Design review of a nanobody against a Piscirickettsiaceae cold shock domain-containing protein

Target sequence: MKNMKFQGKVLNWNDEKGFGFVEPNGGGKRAFVHIKAFKPRSRRPVNGEIIVYELVQDNNNRYKAENIQFARDARHLKKRSQAKKRQSLG

Starting nanobody (VHH): QVQLVESGGALVQPGGSLRLSCAASGFTVSERIMRWYRQAPGKEREWVAGMTADGGLASYEDSVKGRFTISRDDARNTVYLQMNSLKPEDTAVYYCNVNLNRDYWGQGTQVTVSS

A model of the two together, with the target as the first chain:
């Protein structure tokens, strides 16, 4: 893993404008979520959905989520990565 | 203006402990996300641990969970990485990081875990 990761729940998703927030698991300050920060081929989020994301802080100290994946899709990608690692070692 | 200075790296035996320090200047550590990275020879720099500004919520890379603890001392403007149960795989140069308008890095401190 190259970057800091968090997991949290999507809140207040405005599907028309393509943004909302994520509330981190374990509490803490919410981060802004924009639809463009999702990995390519991502489906659209709904409120309550769990996402995995990199946390960044802008020049105004506001939190933003980047490189977002759905927790379900992240589990799928991790499974494929483990298969490739086993294949390259073998 | 912005400066990060890591210290505390040493040679230790497997199973040993070390505490790294990152003294920061030019910004307030309690207002920013602070991160530790490491880089082993021939490998990419990888994230190790991070801490949010407000609640001090910490996140860790899977291989160090339960062994490493990030903390900070706001009065000293310093971030720490307590490393316990060290393994040879933890051998690396450890870097402190903050992103303000860009990523800032310290010079790094060498940690070597060997018999």

Residues are numbered sequentially along each chain, not by an antibody scheme. All structures and binding effects here are computed, not measured, and may be mistaken.

The site spans the target's N-terminal segment, Met1 to Phe6, and the strands and turn from Leu55 to Tyr63, with the Asn25 to Lys29 loop alongside. In the starting design, CDR1 lies against the target's Gln57, CDR2 covers its Phe6 and Tyr63, and the binder's framework residues Tyr37 and Trp47 meet the N-terminus. Each candidate is made from, and compared with, the incumbent, the best design so far.

The first candidate, with histidine in place of Ile33 in CDR1, is predicted to be affinity-enhancing. The isoleucine rests against the target's Met4, Leu55, Val56, Gln57 and Tyr63, with a backbone hydrogen bond to Gln57. Histidine keeps all of this except the Val56 contact and adds a hydrogen bond to Tyr63. Nearby, the binder's Arg35 switches from the target's Leu55 backbone to its Asn3. A compact ring that can both pack and hydrogen-bond seems to suit this partly polar patch, and His33 is carried forward.

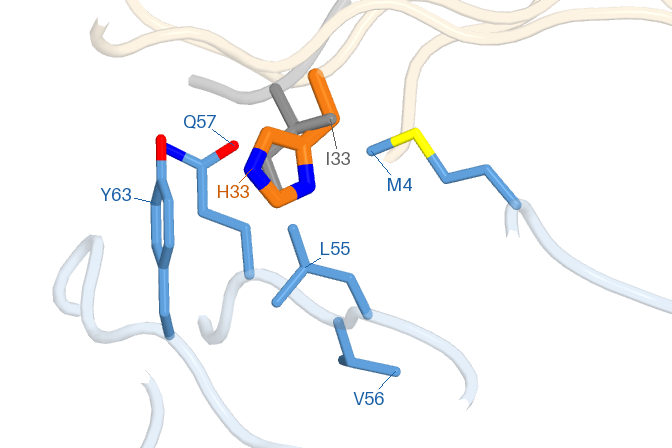
Histidine in place of Ile33 among the target's Met4, Leu55, Val56, Gln57 and Tyr63, with the old side chain gray, the new one orange and target residues blue. Dashes in these pictures mark polar contacts in a single prediction; the text follows the consensus of the predictions, so the two can differ.

Introduced into CDR1, serine in place of Arg32 severely compromises predicted affinity. The arginine lies along the target's Gln57 and hydrogen-bonds to Asn61 and to the backbone of Gln57 and Asp58. Serine is probably too short to span these partners, and the complex cannot be modelled reliably.

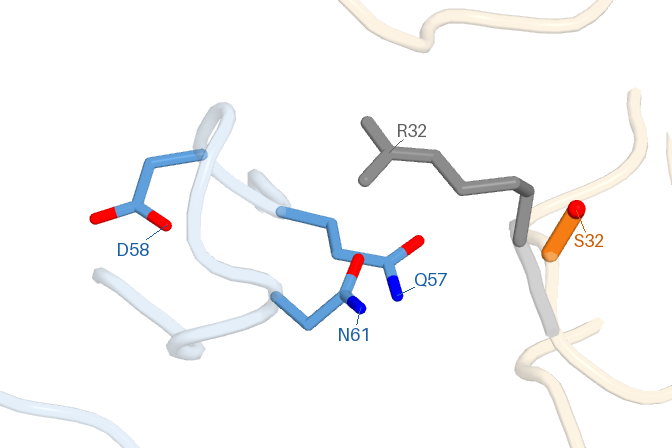
Serine in place of Arg32, overlaid on the incumbent's pose near the target's Gln57, Asp58 and Asn61.

With tyrosine in place of Arg32 and arginine in place of Thr52 in CDR2, predicted binding moves sharply downward. No dependable pose emerges. Tyrosine lacks arginine's array of hydrogen-bond donors, while a long, charged side chain may fit poorly where threonine meets the target's Phe6. Either replacement could be responsible.

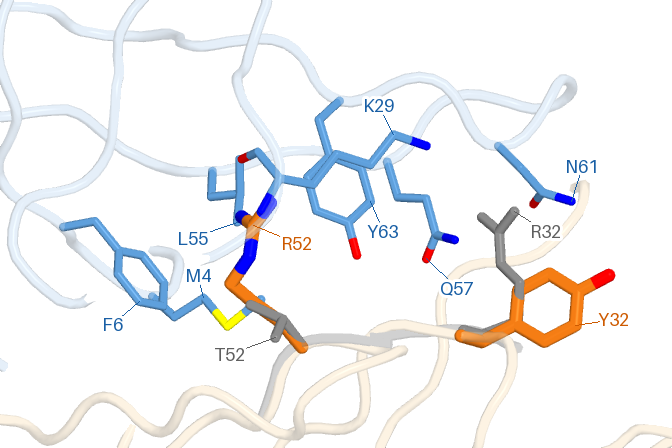
Tyrosine in place of Arg32 and arginine in place of Thr52, overlaid on the incumbent's pose near the target's Phe6, Gln57, Asn61 and Tyr63.

The candidate with threonine in place of Arg32 is classed as strongly affinity-reducing in the prediction. Its placement on the target is uncertain. As with serine, a short hydroxyl side chain appears unable to stand in for a guanidinium group that reaches across the target's Gln57 to Asn61 turn.

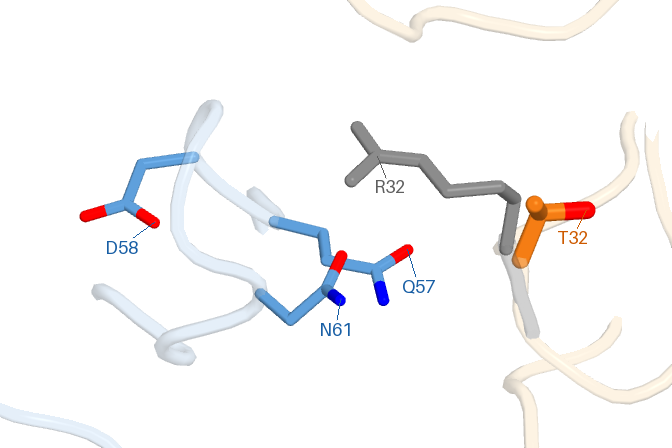
Threonine in place of Arg32, overlaid on the incumbent's pose near the target's Gln57, Asp58 and Asn61.

In CDR2, tyrosine in place of Asp54 leaves predicted affinity badly compromised. The aspartate sits against the target's Lys29 and Tyr63, and its backbone hydrogen-bonds to Tyr63. Tyrosine removes a negative charge beside the lysine and adds bulk. Either could matter, but there is no trustworthy pose to show which.

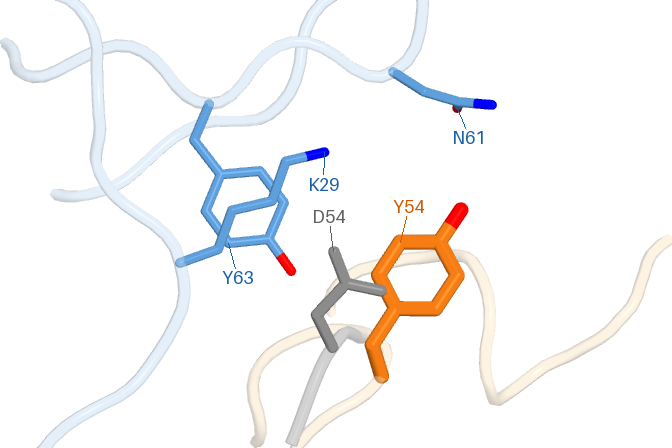
Tyrosine in place of Asp54 near the target's Lys29, Asn61 and Tyr63.

For asparagine in place of Asp54, the direction of predicted binding is downward. The Lys29 contact and the backbone hydrogen bond disappear, leaving only a glancing contact with the target's Tyr63. Asparagine is almost the same size as aspartate, so charge probably matters here. The heavier loss with tyrosine suggests that size does too.

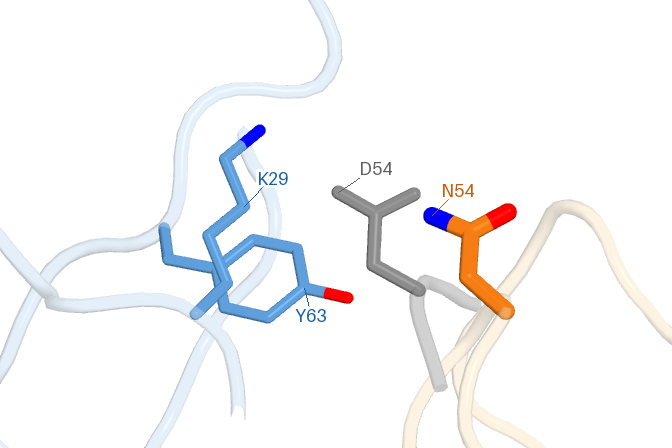
Asparagine in place of Asp54 beside the target's Lys29 and Tyr63.

Lysine in place of Arg35, at the end of CDR1, is computed to enhance affinity. Arginine both leans on the target's Asn3 and hydrogen-bonds to it, whereas lysine keeps just the hydrogen bond. The slimmer cation may fit more easily beside the target's N-terminal segment, though the contacts alone do not explain the gain. Lys35 joins His33 in the incumbent.

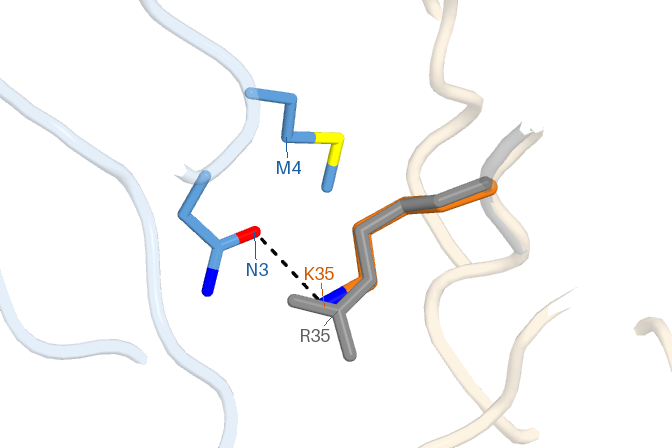
Lysine in place of Arg35 beside the target's Asn3 and Met4.

Introduced into CDR2, threonine in place of Leu57 gives a much poorer predicted affinity. The leucine only grazes the target's Phe6 and the loop from Gly26 to Gly28, yet with threonine no convincing complex forms in the model. Such light contacts hardly account for the loss. Leucine may shield Phe6 from water or help shape CDR2.

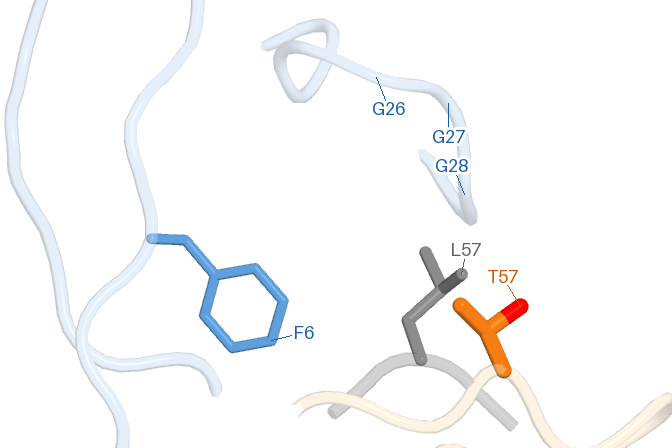
Threonine in place of Leu57 near the target's Phe6 and Gly26 to Gly28.

Proline in place of Glu31 in CDR1, together with valine in place of Leu100 in CDR3, sends predicted binding steeply downward. Proline retains the backbone hydrogen bond to the target's Gln57, while valine loses leucine's faint contact with Asn59. Elsewhere, the binder's Arg32 loses its bond to the Gln57 backbone, His33 its bond to Tyr63, and Asp54 its packing against Lys29. Proline might distort CDR1, but the two replacements cannot be separated.

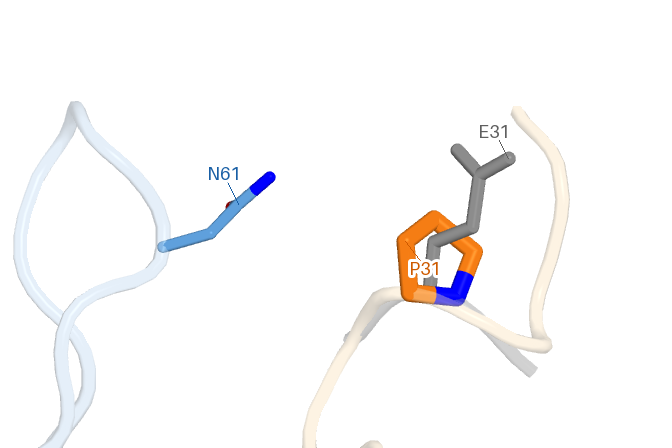
Proline in place of Glu31, shown with the target's Asn61.

The candidate with methionine in place of Thr52 and glutamate in place of Asp54 is predicted to be strongly affinity-reducing. In the incumbent, Thr52 contacts the target's Phe6, and Asp54 forms a salt bridge with Lys29. Glutamate preserves the charge, but both new side chains are longer and may crowd CDR2. The pose is too uncertain to implicate either one.

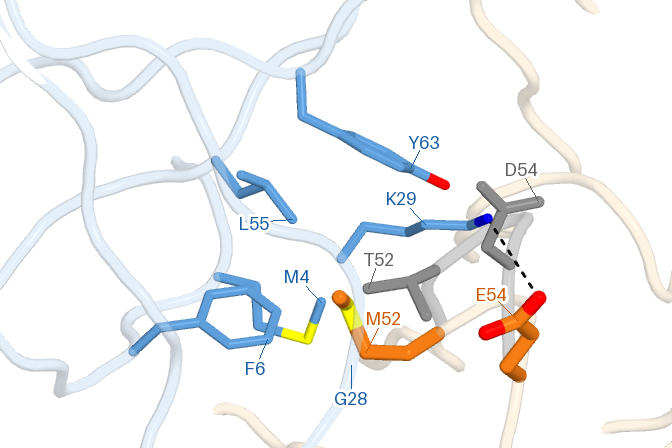
Methionine in place of Thr52 and glutamate in place of Asp54 near the target's Phe6, Lys29 and Tyr63.

Restoring isoleucine in place of His33 compromises predicted affinity. Isoleucine covers the same target residues but cannot hydrogen-bond to Tyr63. The binder's Lys35 also loses its bond to Asn3, and Asp54 its packing against Lys29. New contacts with the target's Lys2, Pro24 and Tyr63 apparently do not compensate. Histidine is thus favored with either arginine or lysine at binder position 35.

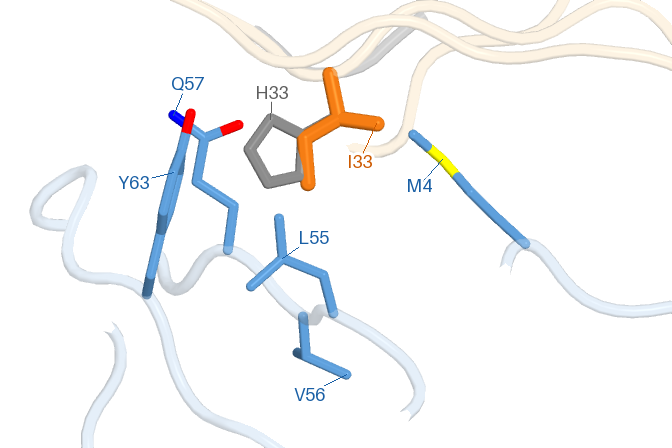
Isoleucine in place of His33 among the target's Met4, Leu55, Val56, Gln57 and Tyr63.

With arginine in place of Glu31 and tryptophan in place of Leu57, predicted binding falls sharply. The model finds no credible arrangement for the complex. Glu31 binds the target's Gln57 through its backbone, which arginine could also do, although the charge is reversed. Tryptophan may be too large for the space by the target's Phe6 and glycine loop. Neither is tested alone.

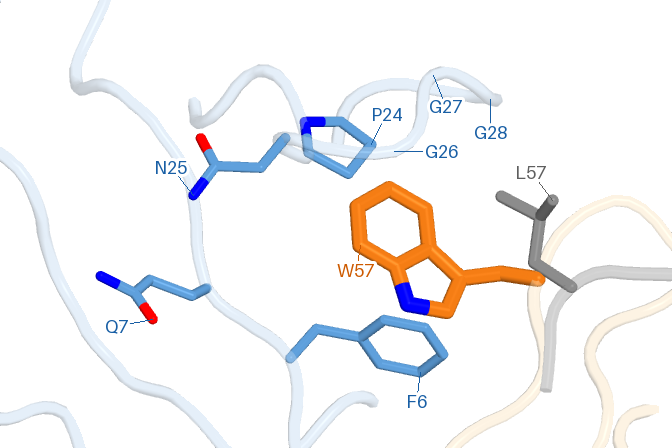
Tryptophan in place of Leu57, overlaid on the incumbent's pose near the target's Phe6 and Pro24 to Gly28.

Methionine in place of Leu100 is classed by the prediction as affinity-reducing. Both side chains merely brush the target's Asn59. The binder's Asn101 gains a hydrogen bond to Asn59, while Arg32 loses its bond to Asn61. That exchange may be unfavorable, but the contacts at position 100 itself offer no explanation.

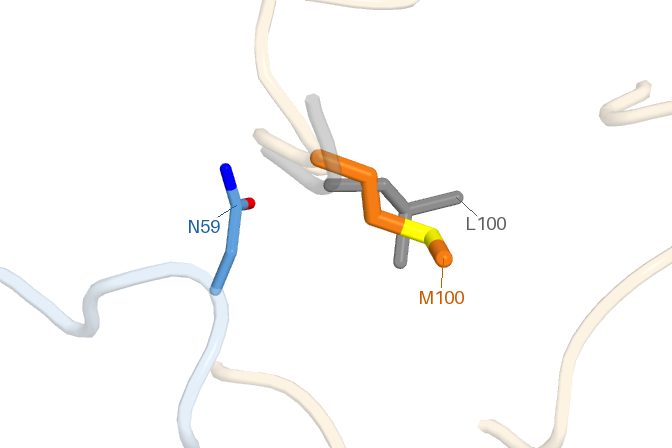
Methionine in place of Leu100 beside the target's Asn59.

Introduced into the binder, serine in place of Leu57 greatly weakens predicted affinity. No reliable pose remains. Like threonine, serine puts a short polar group where leucine offers a nonpolar surface to the target's Phe6, which supports the idea that this light contact matters.

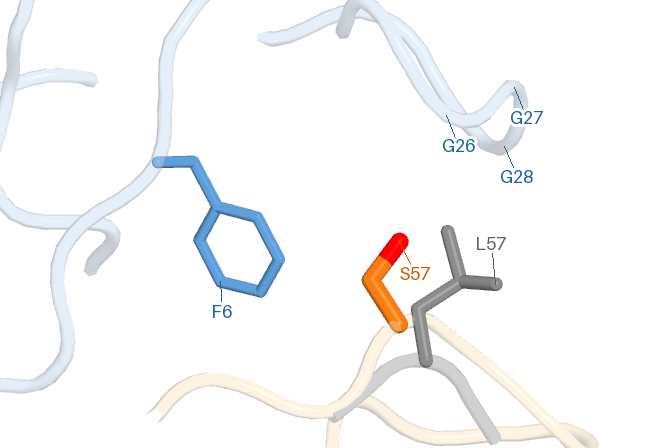
Serine in place of Leu57, overlaid on the incumbent's pose near the target's Phe6 and Gly26 to Gly28.

For serine in place of Gly56 in CDR2 combined with methionine in place of Leu100, predicted binding moves upward. Glycine has no lasting target contact, whereas serine lightly meets Gly28 and Lys29. Methionine makes no persistent contact. The binder's His33 gives up its hydrogen bond to Tyr63, gaining packing against Val56 and a bond to its backbone, and Thr52 now rests on Tyr63. Arg32 loses its bond to the Gln57 backbone, and Trp47 its packing against Lys2. Since methionine alone lowers predicted affinity, serine appears to drive the gain, at least alongside Met100, perhaps by steadying CDR2. Both replacements are carried forward.

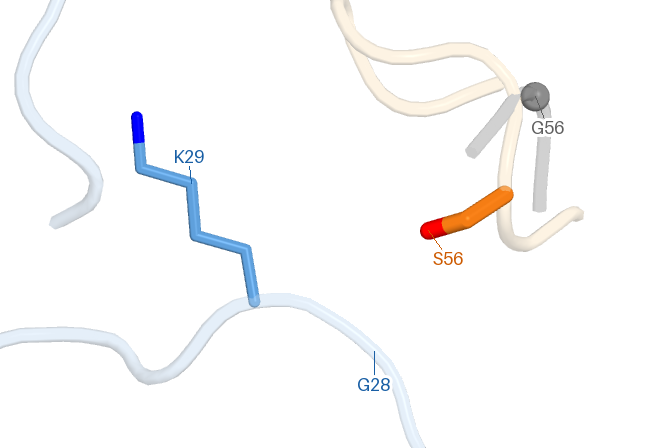
Serine in place of Gly56 beside the target's Gly28 and Lys29.

The candidate with tyrosine in place of His33 is predicted to reduce affinity severely. Histidine fits among the target's Met4, Leu55, Val56, Gln57 and Tyr63, while tyrosine yields no well-defined complex. It can also pack and hydrogen-bond, so its greater size is the likely obstacle.

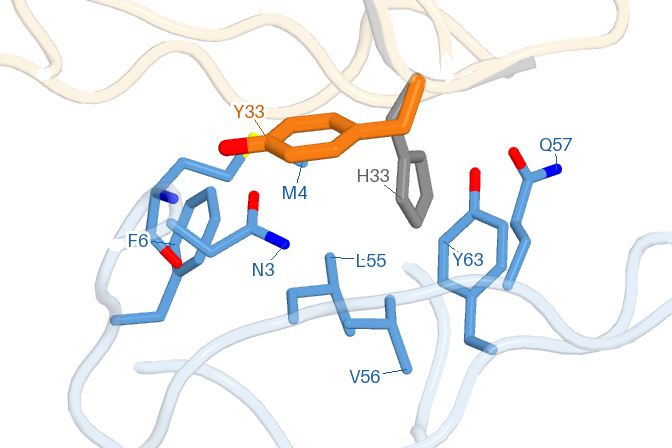
Tyrosine in place of His33, overlaid on the incumbent's pose near the target's Met4, Leu55, Val56, Gln57 and Tyr63.

The best design overall carries His33, Lys35, Ser56 and Met100. It is predicted to bind far better than the starting nanobody, and its interface is modelled with confidence.

Final sequence: QVQLVESGGALVQPGGSLRLSCAASGFTVSERHMKWYRQAPGKEREWVAGMTADGSLASYEDSVKGRFTISRDDARNTVYLQMNSLKPEDTAVYYCNVNMNRDYWGQGTQVTVSS

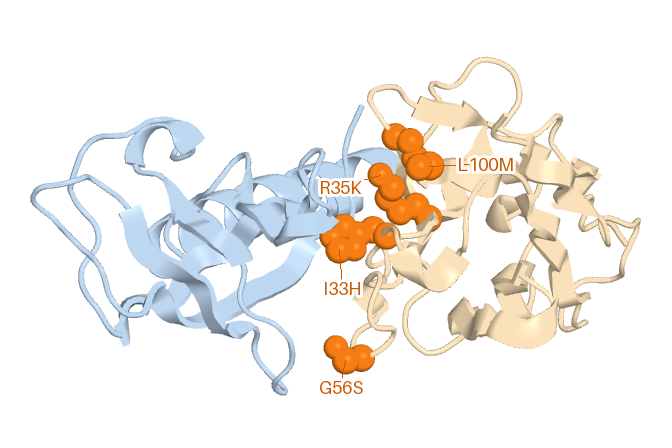
The final complex, with the target pale blue, the binder pale orange and side chains that differ from the start as orange spheres.

Against this target, the predictions favor an interface centered on CDR1. Binder position 32 needs arginine's reach and hydrogen-bond donors for the target's Gln57, Asp58 and Asn61. Position 33 prefers histidine, compact and polar, between the target's Met4, Val56 and Tyr63, and position 35 prefers lysine to arginine beside Asn3. In CDR2, the favored set is leucine at 57 over the target's Phe6, a short acidic side chain at 54 near Lys29 and Tyr63, and serine at 56, tested only with Met100. Thr52 and the framework's Tyr37 and Trp47 also contact the target, though none is varied alone. The predictions argue against short polar residues at binder positions 32 and 57, tyrosine at 33 or 54, removal of the charge at 54, and methionine at 100 on its own.